Engineer: The target is the ParE toxin of the parDE type II toxin-antitoxin system from Flavobacteriales: MAFRVRLSIDAHRELKKAKCFYEAMDKKMEFLIDFDEHIEFLEQNPHLFQIHYRNVRIVHFKIFPYSLHYNIIDGTVTVLNIIRQSQSF

The starting nanobody, numbered sequentially along its chain, is: QVQLVESGGGLVQAGGSLRLSCAASGSDINNYSFGWYRQAPGKQRELVAAIFRLDITIQGDFVKGRFTISRGNAKNTVYLQMNSLSVEDTAVYYCAAKRRGSPSKLFGYWGQGTQVTVSS

Structure prediction before any mutation:
């Protein structure tokens, strides 16, 4: 009963940027493991996080300062964007 | 439990290409993330490339865009296309798998390896 997960064009673009950034820091593998675990989470439990705005939900990465912004429509999870979080006070 | 069998290795001249195959049995490859590793004599095993969910990929720094990992779901097989080979690419190449949902961050299933030898 896993949900189908897909990335939007914007999410693919942001993922490519993040991969490039972390390759320069020798952290690309760790970043992609964190990403992969959160895609797995969306496949299994996409409803766990509350809706923030008009059917958009947000899940934060465990280690890296990123979040997935996604919706759920008819058993499909679409990752709408991958957003790097800035440090705030 | 997934079982992995590598093939496609052999002798190739520098500048040449090879395609390695990793045939999976006992489970659907969609339940796993896969990696290709290599080990040259006297050296530690090193990551060549990995493929994750949604066909998201990475490669080791030494690859420099020359190698491409991919999935062939219809044949339950993972591939490594190797182009522009040099003598430094001579090694035993291993296919490895990590089960989806495993708490381990390490690849736990390994093939027996296939030898790639690049002659100058």
């Amino acid at each position: 009963m896993a949900f189908r997960v897909r990335l939007s064009i914007d999410a693919h673009r942001e993922l490519k940027k993040a991969k490039c950034f972390y390759e320069a820091m020798d952290k690309k593998m760790e970043f992609l493991i964190d990403f992969d675990e959160h895609i797995e989470f969306l496949e299994q439990n996409p409803h766990l996080f509350q809706i923030h705005y008009r059917n958009v939900r947000i899940v934060h990465f465990k280690i890296f300062p990123y979040s997935l912004h996604y919706n759920i429509i008819d058993g499909t999870v679409t990752v709408l964007n991958i957003i790097r979080q800035s440090q705030s006070f | 439990q997934v079982q992995l069998v590598e093939s496609g290795g052999g002798l190739v001249q520098a500048g040449g290409s090879l395609r390695l195959s990793c045939a999976a049995s006992g489970s659907d490859i969609n339940n796993y993330s896969f990696g290709w590793y290599r080990q040259a004599p006297g050296k530690q095993r090193e990551l060549v490339a990995a493929i994750f969910r949604l066909d998201i990929t990475i490669q080791g720094d030494f690859v420099k865009g020359r190698f491409t990992i991919s999935r062939g779901n219809a044949k339950n097989t993972v591939y490594l296309q190797m182009n522009s080979l040099s003598v430094e690419d001579t090694a035993v190449y291993y296919c490895a798998a990590k089960r989806r949902g495993s708490p381990s961050k390490l690849f736990g299933y390994w093939g027996q390896g296939t030898q790639v030898t690049v002659s100058s």

Analyst: All structures and binding changes here are computational predictions, unconfirmed by measurement.

Engineer: What does Leu54Phe, in the binder's CDR2 loop, do?

Analyst: It is predicted to leave binding about the same, so the starting design remains the current lead. Leu54 rests against target Leu7 and Ile39, and the larger ring also reaches target Phe35. However, binder Phe52 loses its contact with target Asp36, and binder Arg53 its backbone hydrogen bond to that residue, which may cancel the gain.

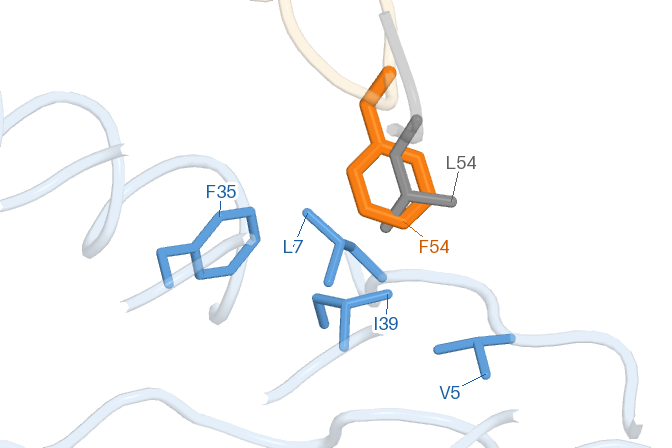
Leu54Phe, with the old side chain gray, the new one orange, and target Val5, Leu7, Phe35 and Ile39 blue. Only one of the repeated predictions is pictured each time, with dashes for its possible hydrogen bonds; the text goes by what most predictions agree on, which may be fewer bonds.

Engineer: And Gln59Ser, further along CDR2?

Analyst: Expected affinity hardly moves, and the swap is not kept. Glutamine only grazes target Lys28, while serine makes a backbone hydrogen bond with it, apparently to little benefit.

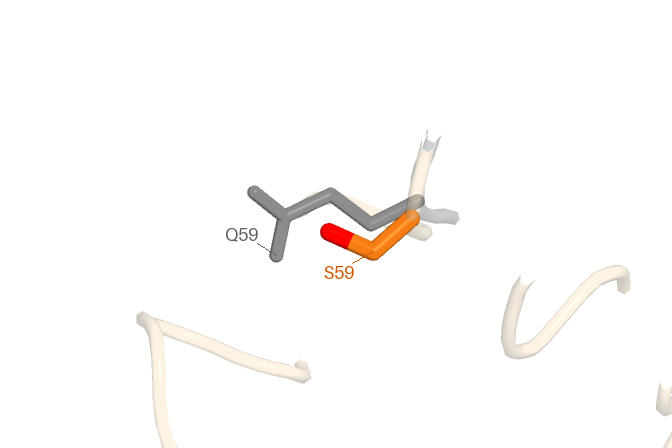
Gln59Ser, with no target residue near enough to be drawn.

Engineer: How does Leu54Ile fare?

Analyst: It is predicted to weaken binding and is dropped. The complex cannot be modelled reliably, so the fate of the contacts with target Leu7 and Ile39 is unknown. Since phenylalanine is tolerated here, isoleucine's branching next to the backbone may be the difficulty.

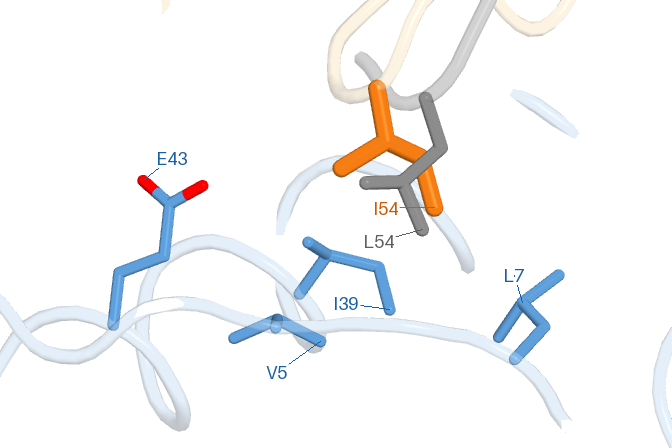
Leu54Ile beside target Val5, Leu7, Ile39 and Glu43.

Engineer: What about Arg53Val, also in CDR2?

Analyst: That swap is computed to be neutral, so the current lead stands. Arginine forms salt bridges with target Asp36, Glu40 and Glu43, plus a backbone hydrogen bond to Asp36. Valine gives these up and lies against target Phe35, Asp36 and Ile39, while binder Phe52 loses touch with Asp36. This suggests that nonpolar contact here is worth about as much as the charge pairs.

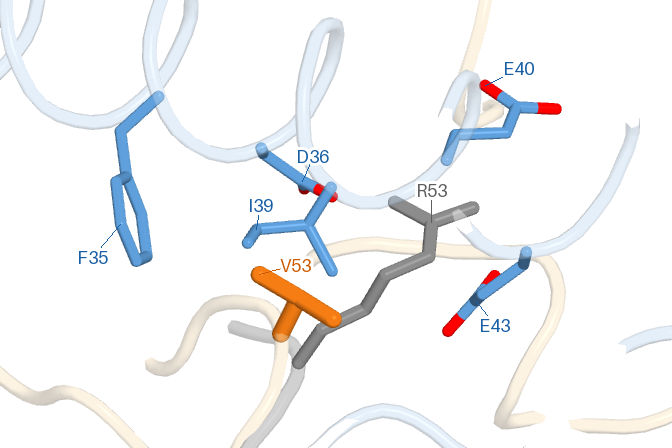
Arg53Val with target Phe35, Asp36, Ile39, Glu40 and Glu43.

Engineer: The next step pairs two CDR2 swaps, Arg53Leu + Ile58Val. What happens?

Analyst: Together they are expected to reduce affinity, and neither is kept. Leucine cannot make arginine's salt bridges, and valine shortens a side chain that meets target Lys28, Met29 and Leu32. Without a dependable structure, I cannot say which matters.

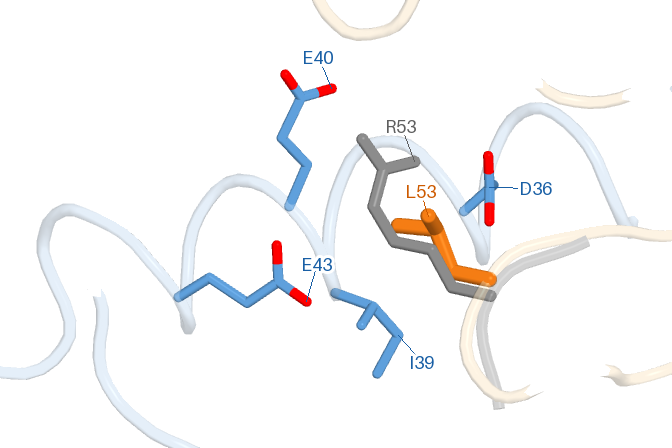
Arg53Leu near target Asp36, Ile39, Glu40 and Glu43.

Engineer: What comes of Thr57Lys in the same loop?

Analyst: Predicted binding is essentially unchanged, and threonine stays. Both residues make a backbone hydrogen bond with target Lys19, an interaction that probably depends little on the binder's side chain.

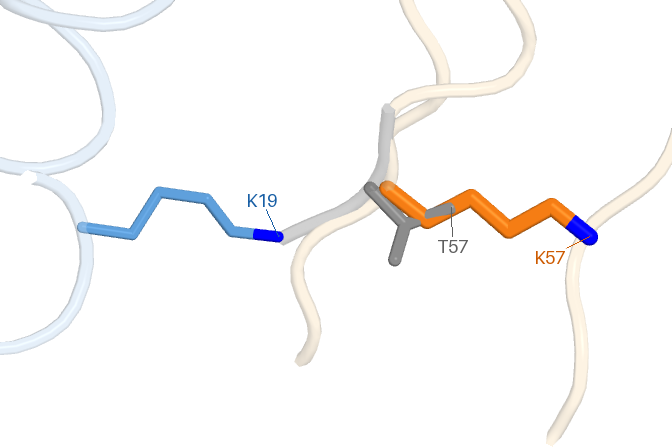
Thr57Lys next to target Lys19.

Engineer: And Arg53Glu + Phe107Ile, spanning CDR2 and CDR3?

Analyst: The pair is predicted to diminish binding and is set aside. No trustworthy complex emerges, so any reason is an inference. Glutamate may be repelled by the acidic target residues that arginine pairs with, and isoleucine removes the ring lying against target Met29. Either could contribute.

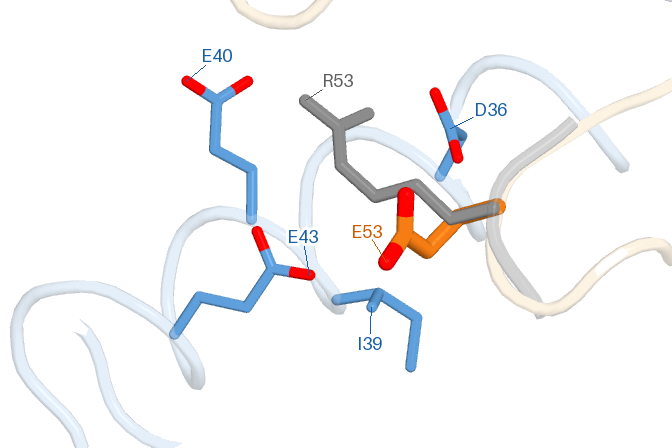
Arg53Glu facing target Asp36, Ile39, Glu40 and Glu43.

Engineer: What does Arg53Ala give?

Analyst: It is predicted to strengthen binding, and this variant becomes the current lead. Alanine gives up the salt bridges but keeps the backbone hydrogen bond to target Asp36, which valine loses, and still touches target Asp36 and Ile39. Binder Leu54 now reaches target Val5, and binder Arg100 meets target Asp36. A small side chain may let the surrounding loops settle closer.

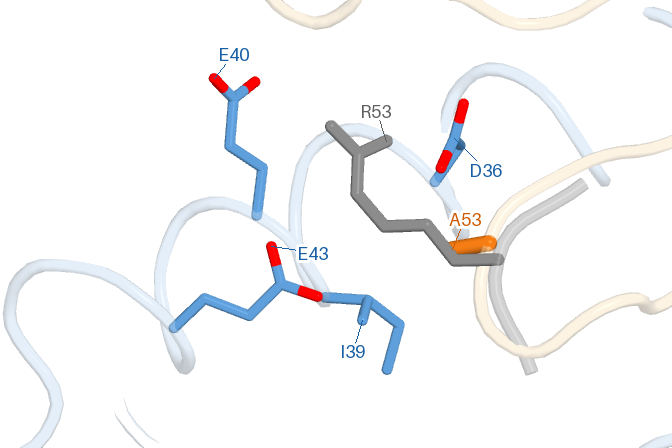
Arg53Ala with target Asp36, Ile39, Glu40 and Glu43.

Engineer: On that background, how does Leu54Val + Ile56Asp in CDR2 do?

Analyst: It is computed to be strongly unfavorable and is discarded. In the current lead, Leu54 contacts target Val5, Leu7 and Ile39, while binder Ile56 sits among target Leu15, Leu32 and Phe35. The variant has no reliable placement. Shortening one hydrophobic side chain and putting a charge into a nonpolar patch could both be costly.

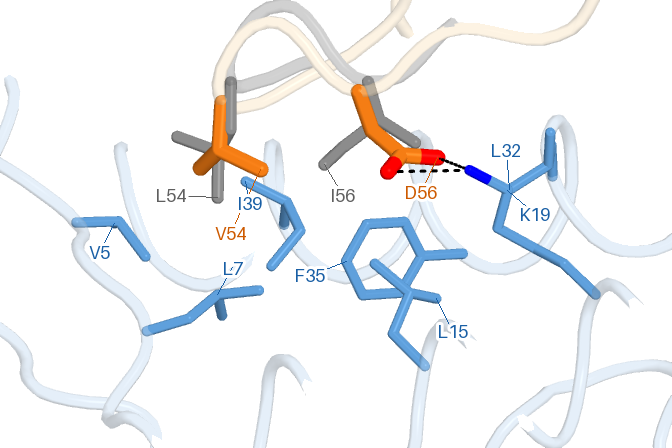
Leu54Val + Ile56Asp amid target Val5, Leu7, Leu15, Leu32, Phe35 and Ile39.

Engineer: What about Lys98Ile in CDR3?

Analyst: No real change in affinity is expected, so lysine stays. It lies against target Ile33, which the replacement only brushes. Elsewhere, binder Ile56 gains contact with target Lys19 and binder Gln59 loses a backbone hydrogen bond to target Lys28, perhaps an even trade.

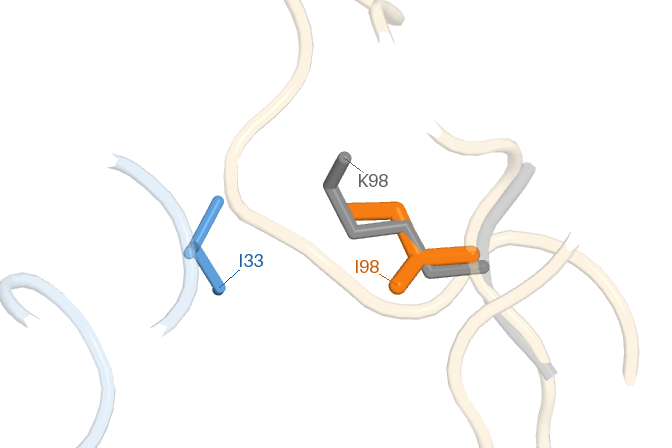
Lys98Ile beside target Ile33.

Engineer: And Ile58Leu + Arg100Tyr, in CDR2 and CDR3?

Analyst: This step is expected to reduce affinity sharply, and the current lead holds. Leucine touches the same target residues as isoleucine: Lys28, Met29 and Leu32. Tyrosine stays against target Asp36 and Glu40 but lacks arginine's salt bridges to target Asp36 and Glu43. Binder Ile56 also parts from target Leu32, and binder Gly101 loses its backbone hydrogen bond to target Glu40. The missing charge is a plausible cause, though this step does not separate the swaps.

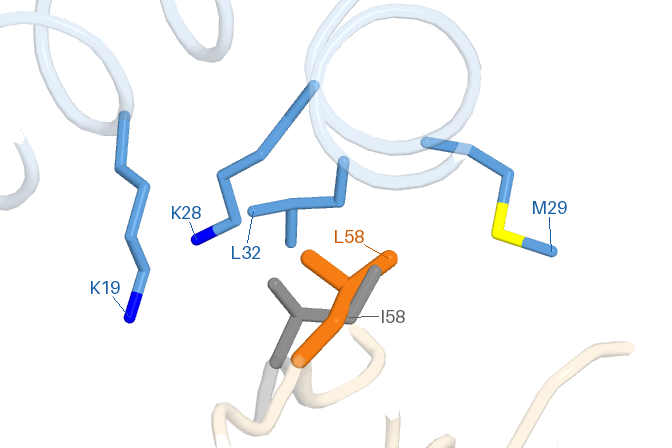
Ile58Leu with target Lys19, Lys28, Met29 and Leu32.

Engineer: How does Ala53His + Ile56Leu turn out?

Analyst: These CDR2 swaps are predicted to weaken binding greatly, so both are dropped. The modelled complex is too uncertain to show why. Histidine may fit poorly where alanine meets target Asp36 and Ile39, or leucine may have the wrong shape for target Leu15, Leu32 and Phe35.

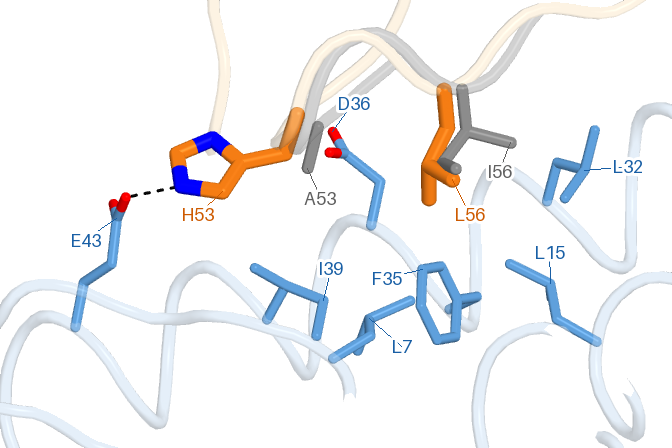
Ala53His + Ile56Leu among target Leu15, Leu32, Phe35, Asp36 and Ile39.

Engineer: What is the effect of Phe52Pro in CDR2?

Analyst: It is computed to be highly unfavorable, and phenylalanine stays. The ring spreads across target Met29, Leu32, Ile33 and Asp36 on a helix. The proline variant gives no credible arrangement, but it presumably loses much of that coverage and may distort the binder's backbone.

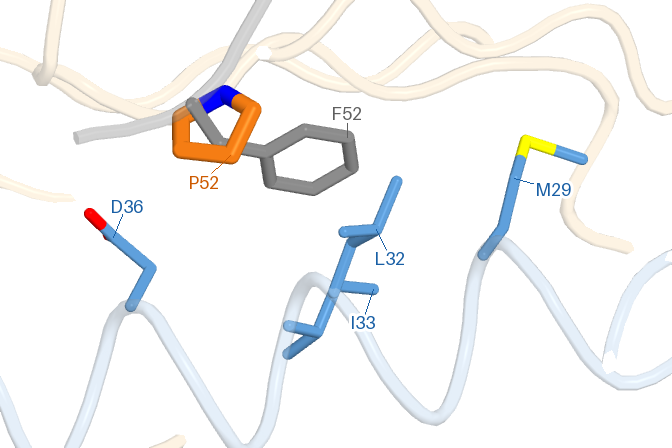
Phe52Pro against target Met29, Leu32, Ile33 and Asp36.

Engineer: Over in CDR1, what does Asn31Arg do?

Analyst: It is predicted to boost binding and joins Arg53Ala in the current lead. Asparagine has no lasting contact with the target, whereas the long, positive arginine forms a salt bridge with target Glu40. Binder Ile56 also picks up target Lys19. The added charge probably suits the acidic stretch of the target's helix.

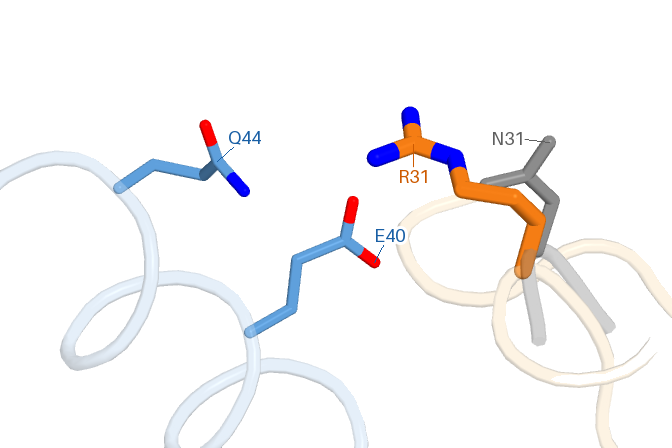
Asn31Arg near target Glu40 and Gln44.

Engineer: And Ser33Asn + Lys98Arg, in CDR1 and CDR3?

Analyst: The pair is expected to enhance affinity, and both swaps are carried forward. Asparagine retains serine's hydrogen bond to target Asp36. Arginine settles against target Ile33, which lysine only skims in the preceding lead. Closer packing or a better placed hydrogen bond could be responsible, so neither swap gets individual credit.

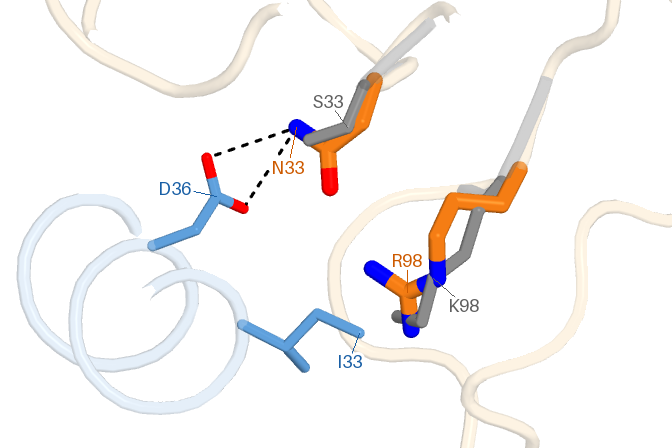
Ser33Asn + Lys98Arg beside target Ile33 and Asp36.

Engineer: Back in CDR2, what about Ile58Asn?

Analyst: Predicted binding stays level, and isoleucine is retained. Asparagine still touches target Lys28 and Leu32 and adds a hydrogen bond to Lys28, but leaves target Met29. Binder Ile56 and Phe107 lose target Leu32 and Met29 respectively, and binder Gln59 loses its backbone bond to Lys28. The new hydrogen bond may offset those losses.

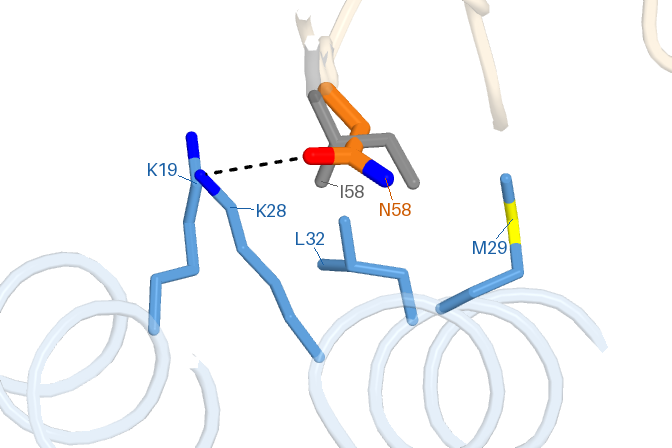
Ile58Asn with target Lys19, Lys28, Met29 and Leu32.

Engineer: How does Arg31Lys in CDR1 compare?

Analyst: It is computed to be about equivalent, so arginine stays. Lysine loses the salt bridge to target Glu40 and makes no persistent contact, so the contacts don't explain the tie. Positive charge near the acidic patch may matter more than a particular bridge.

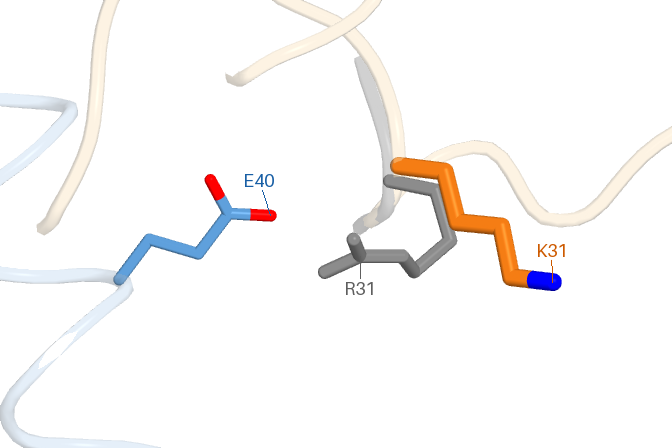
Arg31Lys near target Glu40.

Engineer: What happens with Arg100Asn in CDR3?

Analyst: That swap is predicted to diminish binding severely and is rejected. Arginine bridges to target Asp36 and Glu43 and lies along target Glu40. Asparagine instead hydrogen-bonds to Glu40 and the backbone of Asp36 and touches target Asp36 and Glu37, while binder Ile58 loses target Leu32. Neutral hydrogen bonds apparently cannot replace the charge pairs here, which also fits the step containing Arg100Tyr.

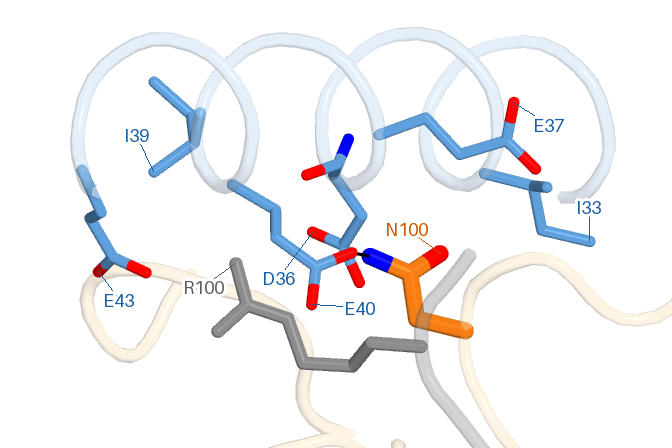
Arg100Asn facing target Asp36, Glu37, Glu40 and Glu43.

Engineer: And Phe52Leu in CDR2?

Analyst: It is expected to reduce affinity, so the current lead is unchanged. Of the ring's contacts with target Met29, Leu32, Ile33 and Asp36, leucine keeps only Leu32. Binder Leu47, Ala53 and Ile56 also lose their packing against target Met29, Asp36 and Phe35 respectively. The site seems to need the ring's breadth as well as its hydrophobicity.

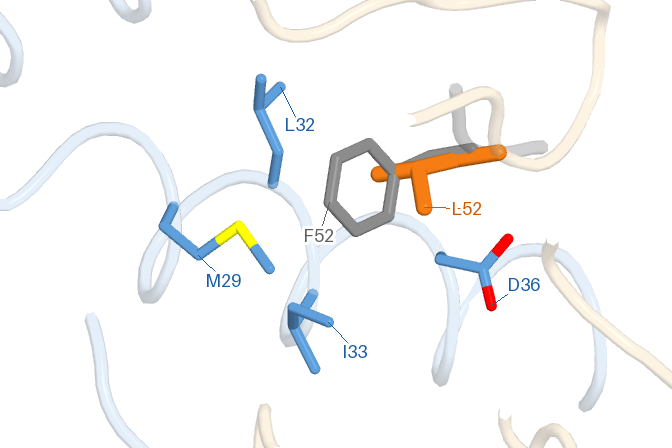
Phe52Leu against target Met29, Leu32, Ile33 and Asp36.

Engineer: Which design ranks highest overall?

Analyst: The one carrying Asn31Arg + Ser33Asn + Arg53Ala + Lys98Arg. It is predicted to bind far more strongly than the start, with a confidently modelled interface. Its sequence is: QVQLVESGGGLVQAGGSLRLSCAASGSDINRYNFGWYRQAPGKQRELVAAIFALDITIQGDFVKGRFTISRGNAKNTVYLQMNSLSVEDTAVYYCAARRRGSPSKLFGYWGQGTQVTVSS

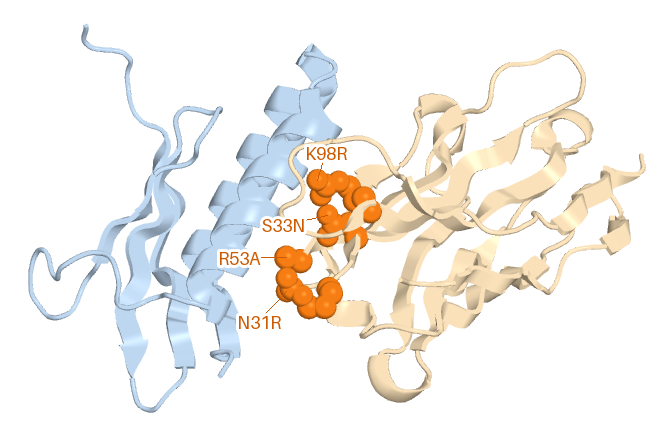
The whole final complex, with the target pale blue, the binder pale orange and the side chains that differ from the start as orange spheres.

Engineer: So what does this target want from a binder?

Analyst: The predictions favor a hydrophobic CDR2 over the target's nonpolar surface. That means an aromatic ring at binder position 52 across target Met29, Leu32 and Ile33, and leucine or phenylalanine at 54 against target Leu7 and Ile39. Binder Ile56, among target Leu15, Leu32 and Phe35, looks worth preserving, though it changes only in paired swaps. At binder position 53, small alanine is preferred over arginine despite the acidic residues nearby.

They also favor positive charge facing target Asp36, Glu40 and Glu43, supplied by binder Arg100 above all and by arginine or lysine at 31. Binder Asn33 and Arg98 are favored as a pair, while positions 57, 58 and 59 each tolerate a polar replacement.

The binder changes to avoid, by these predictions, are losing the ring at 52, placing isoleucine at 54 and removing the charge at 100. The paired swaps also argue, less directly, against leucine, histidine or glutamate at 53 and aspartate at 56.